The target was a nucleotide kinase from Erysipelotrichia, possibly a single domain of it.

Target sequence: MVKIITGKVNAGKTTTLLKTYRLDRKGDGFAAIKKMNGNEVYGYNMFHLSNDNIIPWMVHQKYFLRDFTKTGKFGPFYLNLDLLAMLESIIDELIAQRISPIYLDEVGVLEINGGGYHNILKKLLSSGLDLVITVRDDLVKPVASHFDIKDYELVQVQGEE

Starting minibinder sequence: MTLDEMSSIMGAAEEMSLEELIAEQARLEEIKANSKFDDEQEQLMFELMMLIKVKIKEKEAEQ

All structures and binding outcomes below are computed predictions, unsupported by experimental measurement.

## Candidate 1

With the binder mutations Met10→Gln, Gly11→Asn, Glu47→Asp and Lys55→Gly, the modelled interface deteriorated relative to the starting design, which was the incumbent. The candidate could not be placed reliably on the target. Glu47, in binder helix 3, had formed a salt bridge with target Arg136 and packed against target Phe74 and Val109. The shorter aspartate may have lacked that reach, although the other mutations could also have contributed.

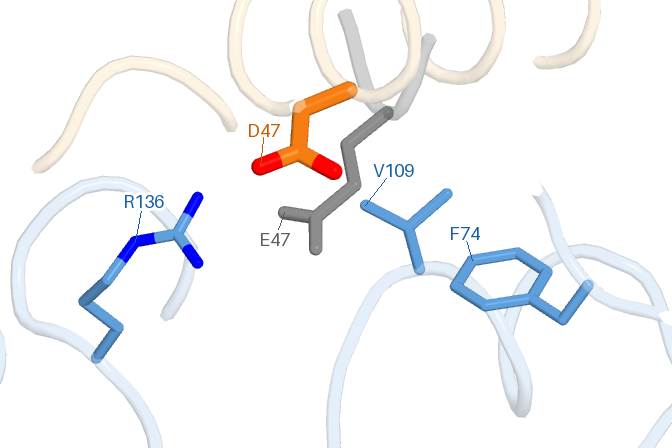
Glu47→Asp overlaid on the earlier pose, with the old side chain gray, the new one orange and target Phe74, Val109 and Arg136 blue. Dashes in these pictures mark polar contacts in a single prediction; the text counts only contacts that most of the models share.

## Candidate 2

Glu14→Asp, Glu15→Arg, Gln43→Glu and Phe46→Asn were predicted to impair binding greatly, and no dependable pose emerged. In the incumbent, Glu14 of helix 1 hydrogen-bonded to target Ser145, and Glu15 grazed target Lys141. In helix 3, Gln43 rested on target Pro76 and Phe77, and Phe46 on target Phe74 and Gly75. Charged or small polar side chains plausibly suited this nonpolar patch poorly.

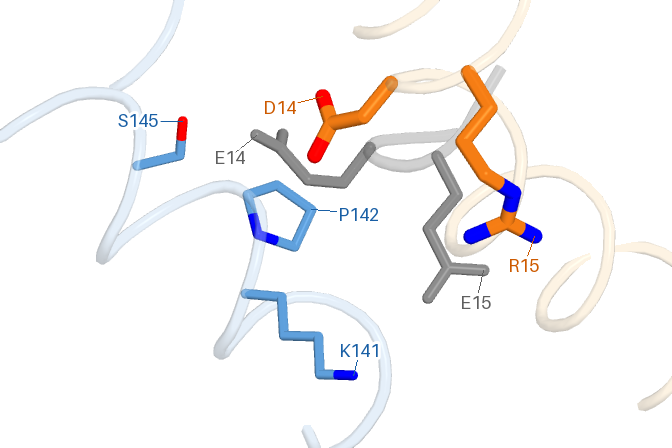
Glu14→Asp and Glu15→Arg with target Lys141, Pro142 and Ser145.

## Candidate 3

Ser7→Met, Gly11→Asn, Glu14→Tyr and Glu15→Gln, all in helix 1, caused a large deterioration of the modelled interface. The binder's position became uncertain. Ser7 had hydrogen-bonded to Asp138 in a target loop, which methionine's side chain cannot do, and bulky tyrosine replaced the partner of target Ser145. Neither effect was isolated.

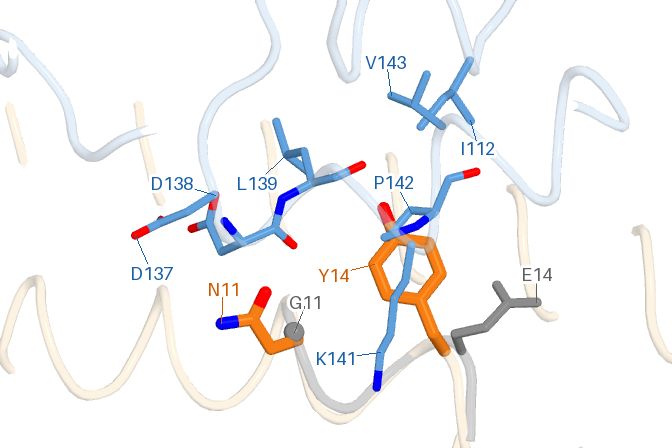
Glu14→Tyr and Gly11→Asn overlaid on the earlier pose, with target Asp138, Lys141, Pro142 and their neighbours.

## Candidate 4

The combination of Met10→Arg, Gln43→Ile, Leu44→Ala and Val54→Gly impaired predicted binding and left the pose unresolved. Binder Met10 had lain against target Asp138, while Leu44 only brushed target Arg136. Val54 had covered target Ile112 and Asn113, so glycine may have both removed packing and loosened helix 3.

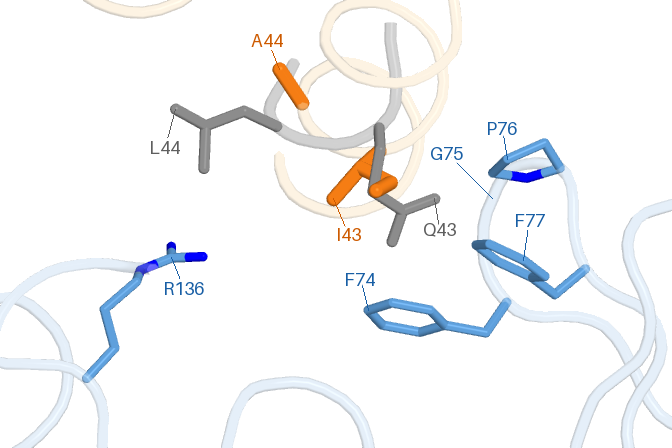
Gln43→Ile and Leu44→Ala with target Phe74, Pro76, Phe77 and Arg136.

## Candidate 5

The modelled interface deteriorated sharply with Met10→Gln, Gln43→Ser, Glu47→Gln and Glu58→Lys. No reliable pose was obtained. Neutral glutamine could not reproduce the salt bridge between binder Glu47 and target Arg136, and lysine reversed the charge of a residue that had hydrogen-bonded to target His146. Losing these acidic groups was one possible cause.

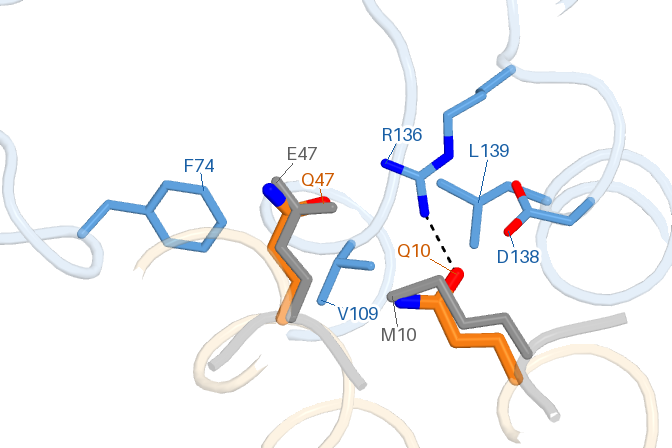
Glu47→Gln and Met10→Gln with target Phe74, Val109, Arg136 and Asp138.

## Candidate 6

Met10→Ile left predicted binding essentially unchanged and was not adopted. Isoleucine preserved the helix 1 contact with target Asp138 and also reached target Leu139. The position apparently tolerated either hydrophobic side chain, and the added contact brought no evident benefit.

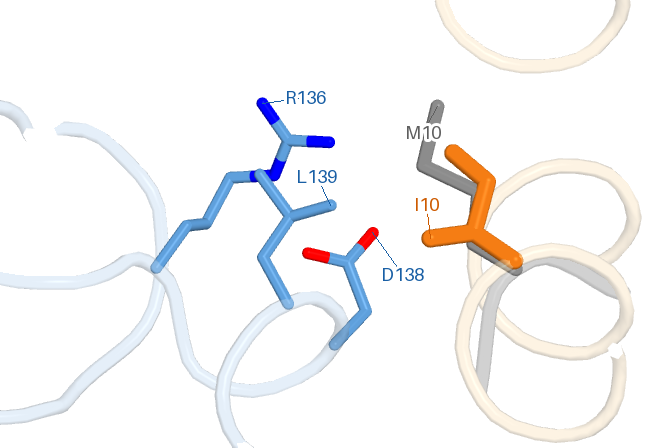
Met10→Ile with target Arg136, Asp138 and Leu139.

## Candidate 7

Phe46→Leu alone was predicted to impair binding. The binder's ring had lain against target Phe74 and Gly75, whereas the leucine variant had no trustworthy placement. Because leucine is also hydrophobic, the result suggested that the ring's size or flat shape mattered, perhaps for covering the exposed backbone at the target glycine.

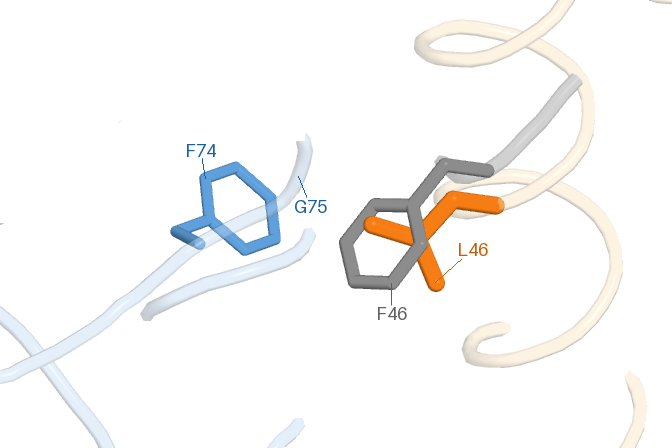
Phe46→Leu with target Phe74 and Gly75.

## Candidate 8

With Gln43→Phe, the modelled interface improved greatly, and this candidate became the incumbent. Phenylalanine kept glutamine's contacts with target Pro76 and Phe77 and extended to target Phe74. Sitting one helical turn from binder Phe46, it probably buried this aromatic and proline surface more effectively than a polar amide had.

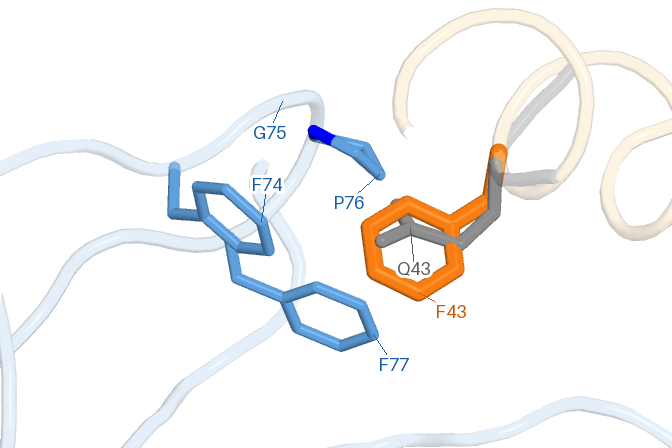
Gln43→Phe with target Phe74, Gly75, Pro76 and Phe77.

## Candidate 9

Ser8→Asp, Gly11→Arg, Glu14→Asp and Leu44→Arg together were predicted to improve binding, and all were carried forward in a new incumbent. Where Gly11 had scarcely met the target, Arg11 formed a salt bridge with target Asp137 and packed against target Asp138. Arg44 reached from helix 3 to pair with that same Asp138 and lay against target Arg136.

These gains on the acidic loop appeared to outweigh several costs. Binder Arg11 and Arg44 approached the like charges of target Lys8 and Arg136, respectively, Asp14 lost the hydrogen bond to target Ser145, and binder Glu47 no longer packed against target Phe74. Position 8 made no lasting contact before or after. No mutation could be credited individually.

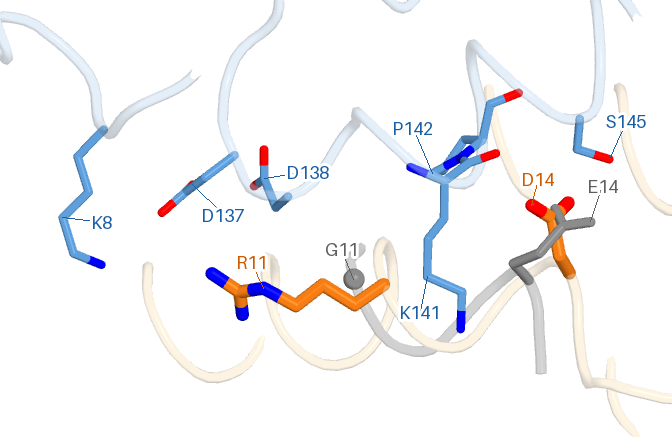
Gly11→Arg and Glu14→Asp with target Lys8, Asp137, Asp138, Lys141, Pro142 and Ser145.

## Candidate 10

Asp14→Glu, Phe43→Tyr, Arg44→Asn and Val54→Ile impaired predicted binding severely. Glu14 regained the hydrogen bond to target Ser145, and Tyr43 and Ile54 kept their predecessors' partners. However, Asn44 lost the salt bridge to target Asp138, and binder Met50 lost contact with target Phe74. These losses were plausible causes, although a cost from tyrosine's hydroxyl could not be excluded.

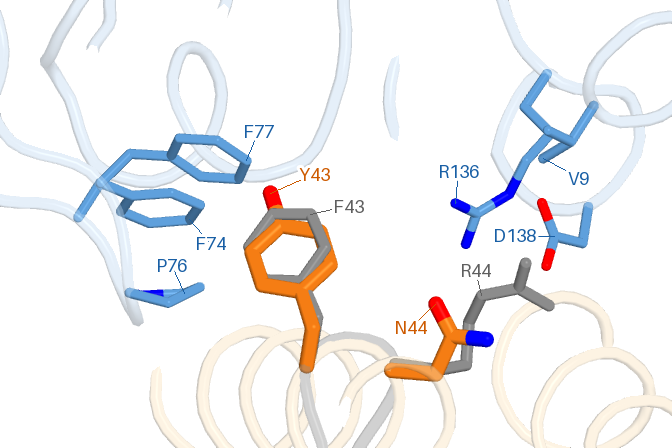
Phe43→Tyr and Arg44→Asn with target Phe74, Pro76, Phe77, Arg136 and Asp138.

## Candidate 11

Leu51→Gly by itself produced a large deterioration of the modelled interface. Leucine had spanned Ile112 and Pro142, which lie in target helices, whereas glycine merely grazed target Val109. Binder Met50 also lost its packing against target Phe74. Removing the side chain probably left a hydrophobic cavity and made helix 3 less stable.

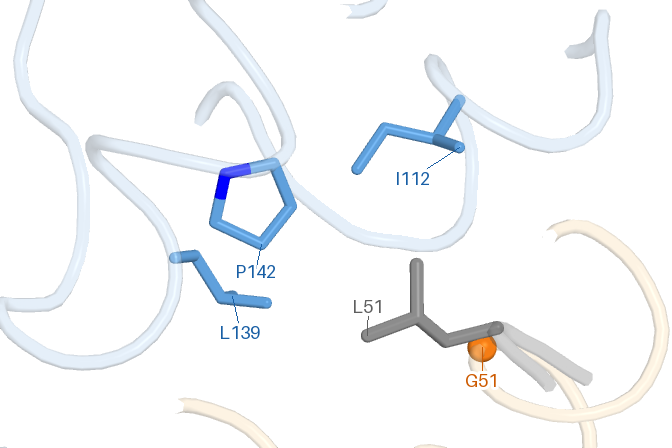
Leu51→Gly with target Ile112, Leu139 and Pro142.

## Candidate 12

Predicted binding was much impaired by Phe43→Met, Phe46→Leu, Leu51→Tyr and Val54→Ile, all in helix 3. Leu46 lost contact with target Gly75, while the other replacements kept their partners. Elsewhere, binder Glu15 lost a salt bridge to target Lys141, and binder Glu58 its hydrogen bond to target His146. New contacts from binder Asp4 to target Lys8 and binder Asp39 to target His60 did not compensate. The result was consistent with the earlier cost of Phe46→Leu alone.

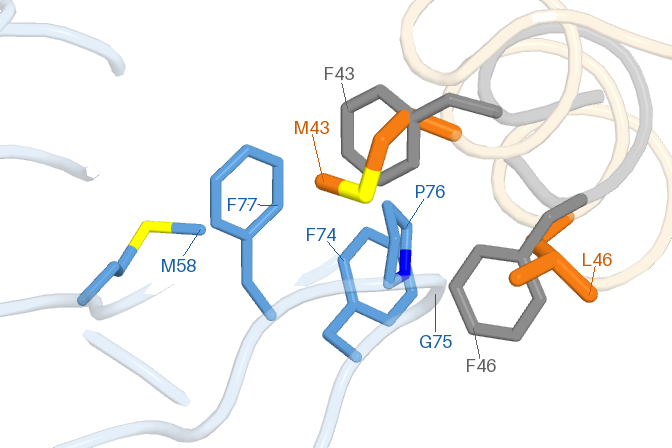
Phe43→Met and Phe46→Leu with target Met58, Phe74, Gly75, Pro76 and Phe77.

## Candidate 13

Ser7→Gln, Asp14→Arg, Phe46→Arg and Glu58→Trp made the modelled interface deteriorate markedly, leaving no credible pose. The mutations put a charge in place of the ring that had covered target Phe74 and Gly75, and replaced the hydrogen-bond partners of target Asp138 and His146. Arginine at binder position 14 may also have been repelled by target Lys141.

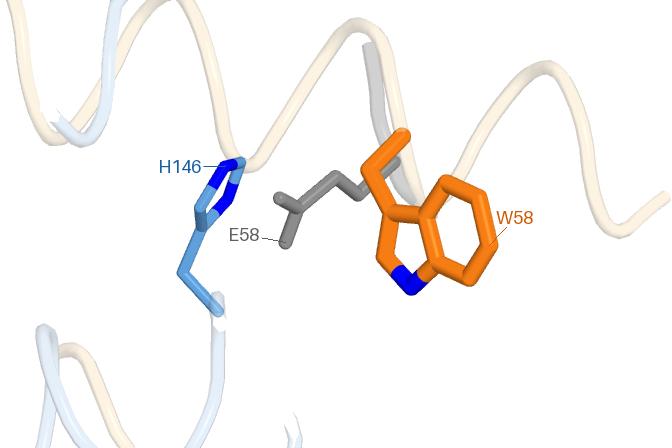
Glu58→Trp overlaid on the earlier pose, with target His146.

## Candidate 14

A large predicted impairment of binding followed Ser7→Glu, Asp39→Trp, Phe43→Val and Arg44→Thr. The binder could not be positioned with confidence. Asp39 and Arg44 had formed salt bridges with target Lys62 and Asp138, respectively, which neutral replacements could not sustain. Glutamate may have been repelled by that target aspartate, and valine offered less surface than phenylalanine for the target's aromatic patch.

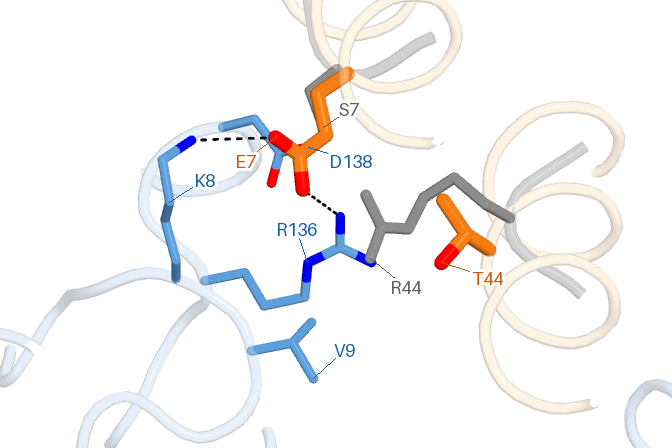
Ser7→Glu and Arg44→Thr with target Lys8, Val9, Arg136 and Asp138.

## Candidate 15

With Arg11→Gly, Ala13→Val, Phe43→His and Met50→Val, the modelled interface deteriorated substantially. Gly11 gave up the salt bridge to target Asp137, and both His43 and Val50 lost contact with target Phe74. Val13 gained only a glancing contact with target Pro142. Reduced coverage of the acidic loop and the aromatic patch probably both contributed.

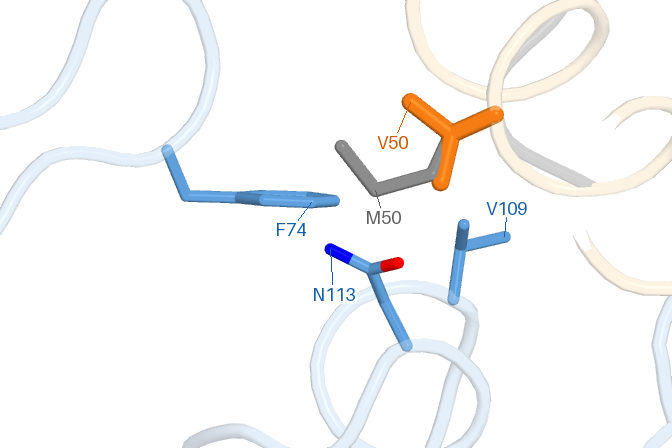
Met50→Val with target Phe74, Val109 and Asn113.

## Candidate 16

Met10→Ser, Arg11→Leu, Arg44→Glu and Lys55→His were predicted to impair binding strongly, and the pose was indeterminate. The arginines that had paired with target Asp137 and Asp138 were both removed, and Glu44 introduced a charge likely to repel that loop. Binder Lys55 had only skimmed target Pro142 and Ser145, making its replacement a less obvious cause.

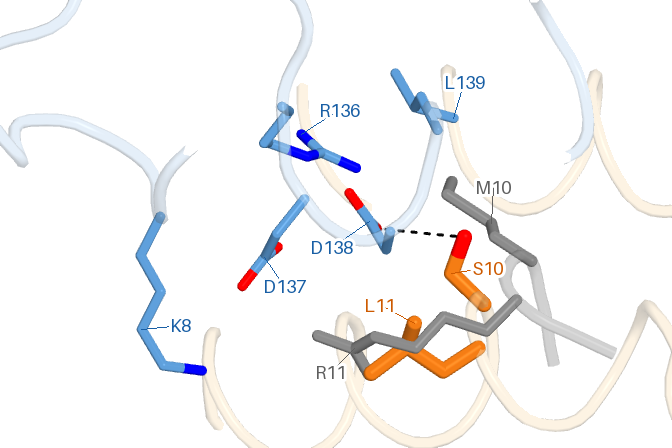
Arg11→Leu and Met10→Ser with target Lys8, Arg136, Asp137, Asp138 and Leu139.

## Candidate 17

The modelled interface deteriorated greatly with Asp14→Phe, Asp39→Tyr, Glu47→Tyr and Met50→Val. Again, no pose was reliable. The tyrosines replaced the acidic partners of target Lys62 and Arg136, and valine shortened a side chain that had reached target Phe74, Val109 and Asn113. The added rings apparently could not make up for these changes.

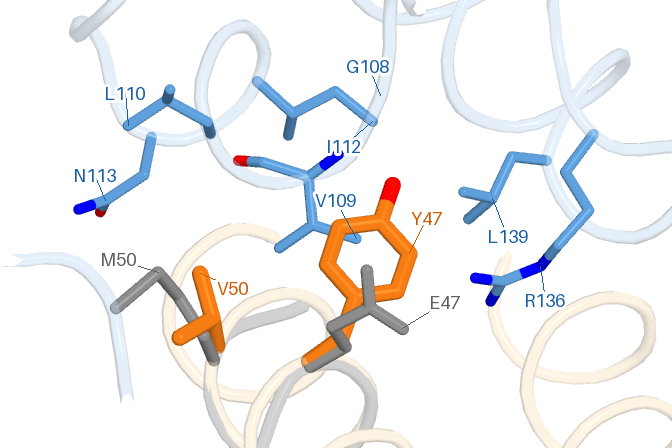
Glu47→Tyr and Met50→Val overlaid on the earlier pose, with target Val109, Ile112, Asn113, Arg136 and their neighbours.

## Candidate 18

Ser7→Lys alone impaired predicted binding severely. Lysine still lay against target Asp138 but lost serine's hydrogen bond, and binder Arg44 lost its salt bridge to the same residue. Positive charge near the acidic loop was therefore not sufficient. The small hydroxyl side chain probably fitted where a long one disturbed neighbouring interactions.

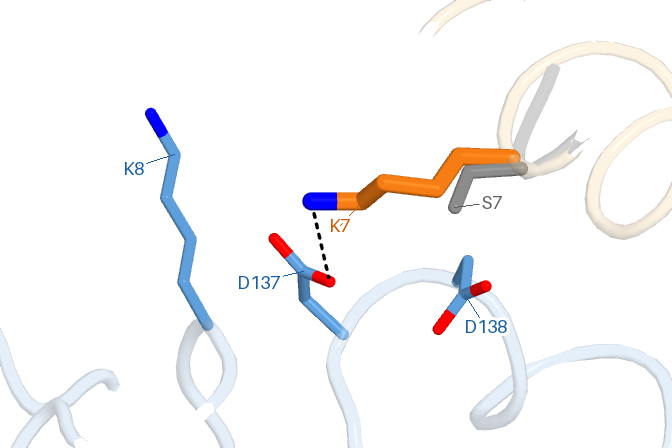
Ser7→Lys with target Lys8, Asp137 and Asp138.

## Candidate 19

After Asp4→Gln, the modelled interface was about as good as before, and the incumbent was retained. Both side chains made only marginal contact with target Lys8, suggesting that charge mattered little at this peripheral helix 1 position.

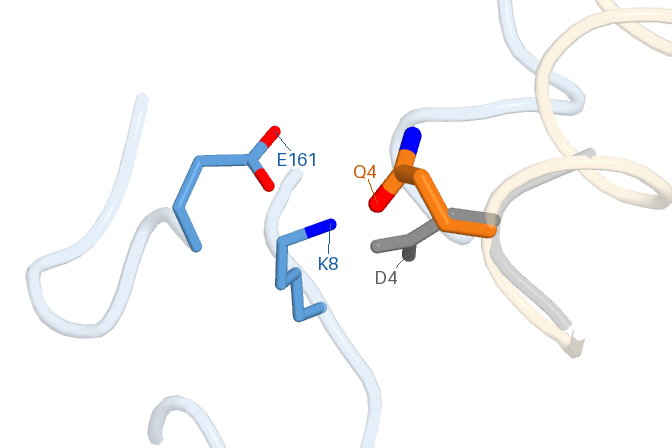
Asp4→Gln with target Lys8 and Glu161.

## Final design

Candidate 9 was the best overall, carrying Ser8→Asp, Gly11→Arg, Glu14→Asp, Gln43→Phe and Leu44→Arg. Its interface was modelled with confidence, and its predicted binding was greatly improved over the starting design.

Final sequence: MTLDEMSDIMRAADEMSLEELIAEQARLEEIKANSKFDDEQEFRMFELMMLIKVKIKEKEAEQ

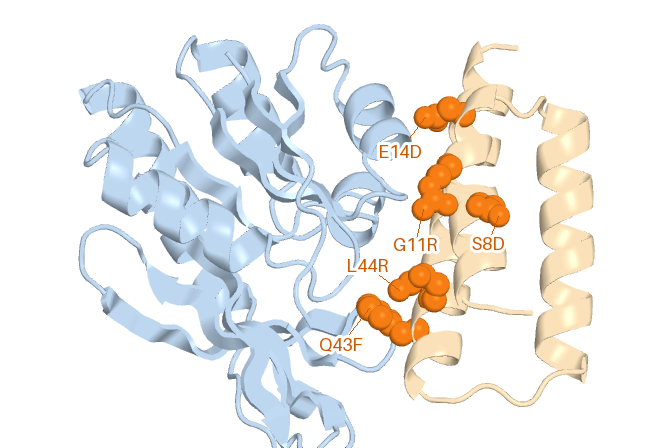
The final complex, with the target pale blue, the binder pale orange and side chains that differ from the start as orange spheres.

## What the predictions favored

The predictions favored a nonpolar face on binder helix 3. Phenylalanines at positions 43 and 46 covered target Phe74 through Phe77, and Leu51 packed against target Ile112 and Pro142. Single mutations supported each of these choices. Binder Met50 and Val54 extended this face over target Val109, Ile112 and Asn113, although neither was tested alone.

At the target's acidic Asp137–Asp138 loop, the favored arrangement was a small hydrogen-bonding serine at binder position 7, methionine or isoleucine at 10, and arginines at 11 and 44. Acidic binder residues at 15, 39, 47 and 58 complemented target Lys141, Lys62, Arg136 and His146, respectively. Evidence for the arginines and these acidic residues came only from contacts and combined mutations.

The clearest changes to avoid were leucine at binder position 46, glycine at 51 and lysine at 7. Candidates that removed the salt bridges at the acidic loop or at target Arg136 also fared poorly in the predictions.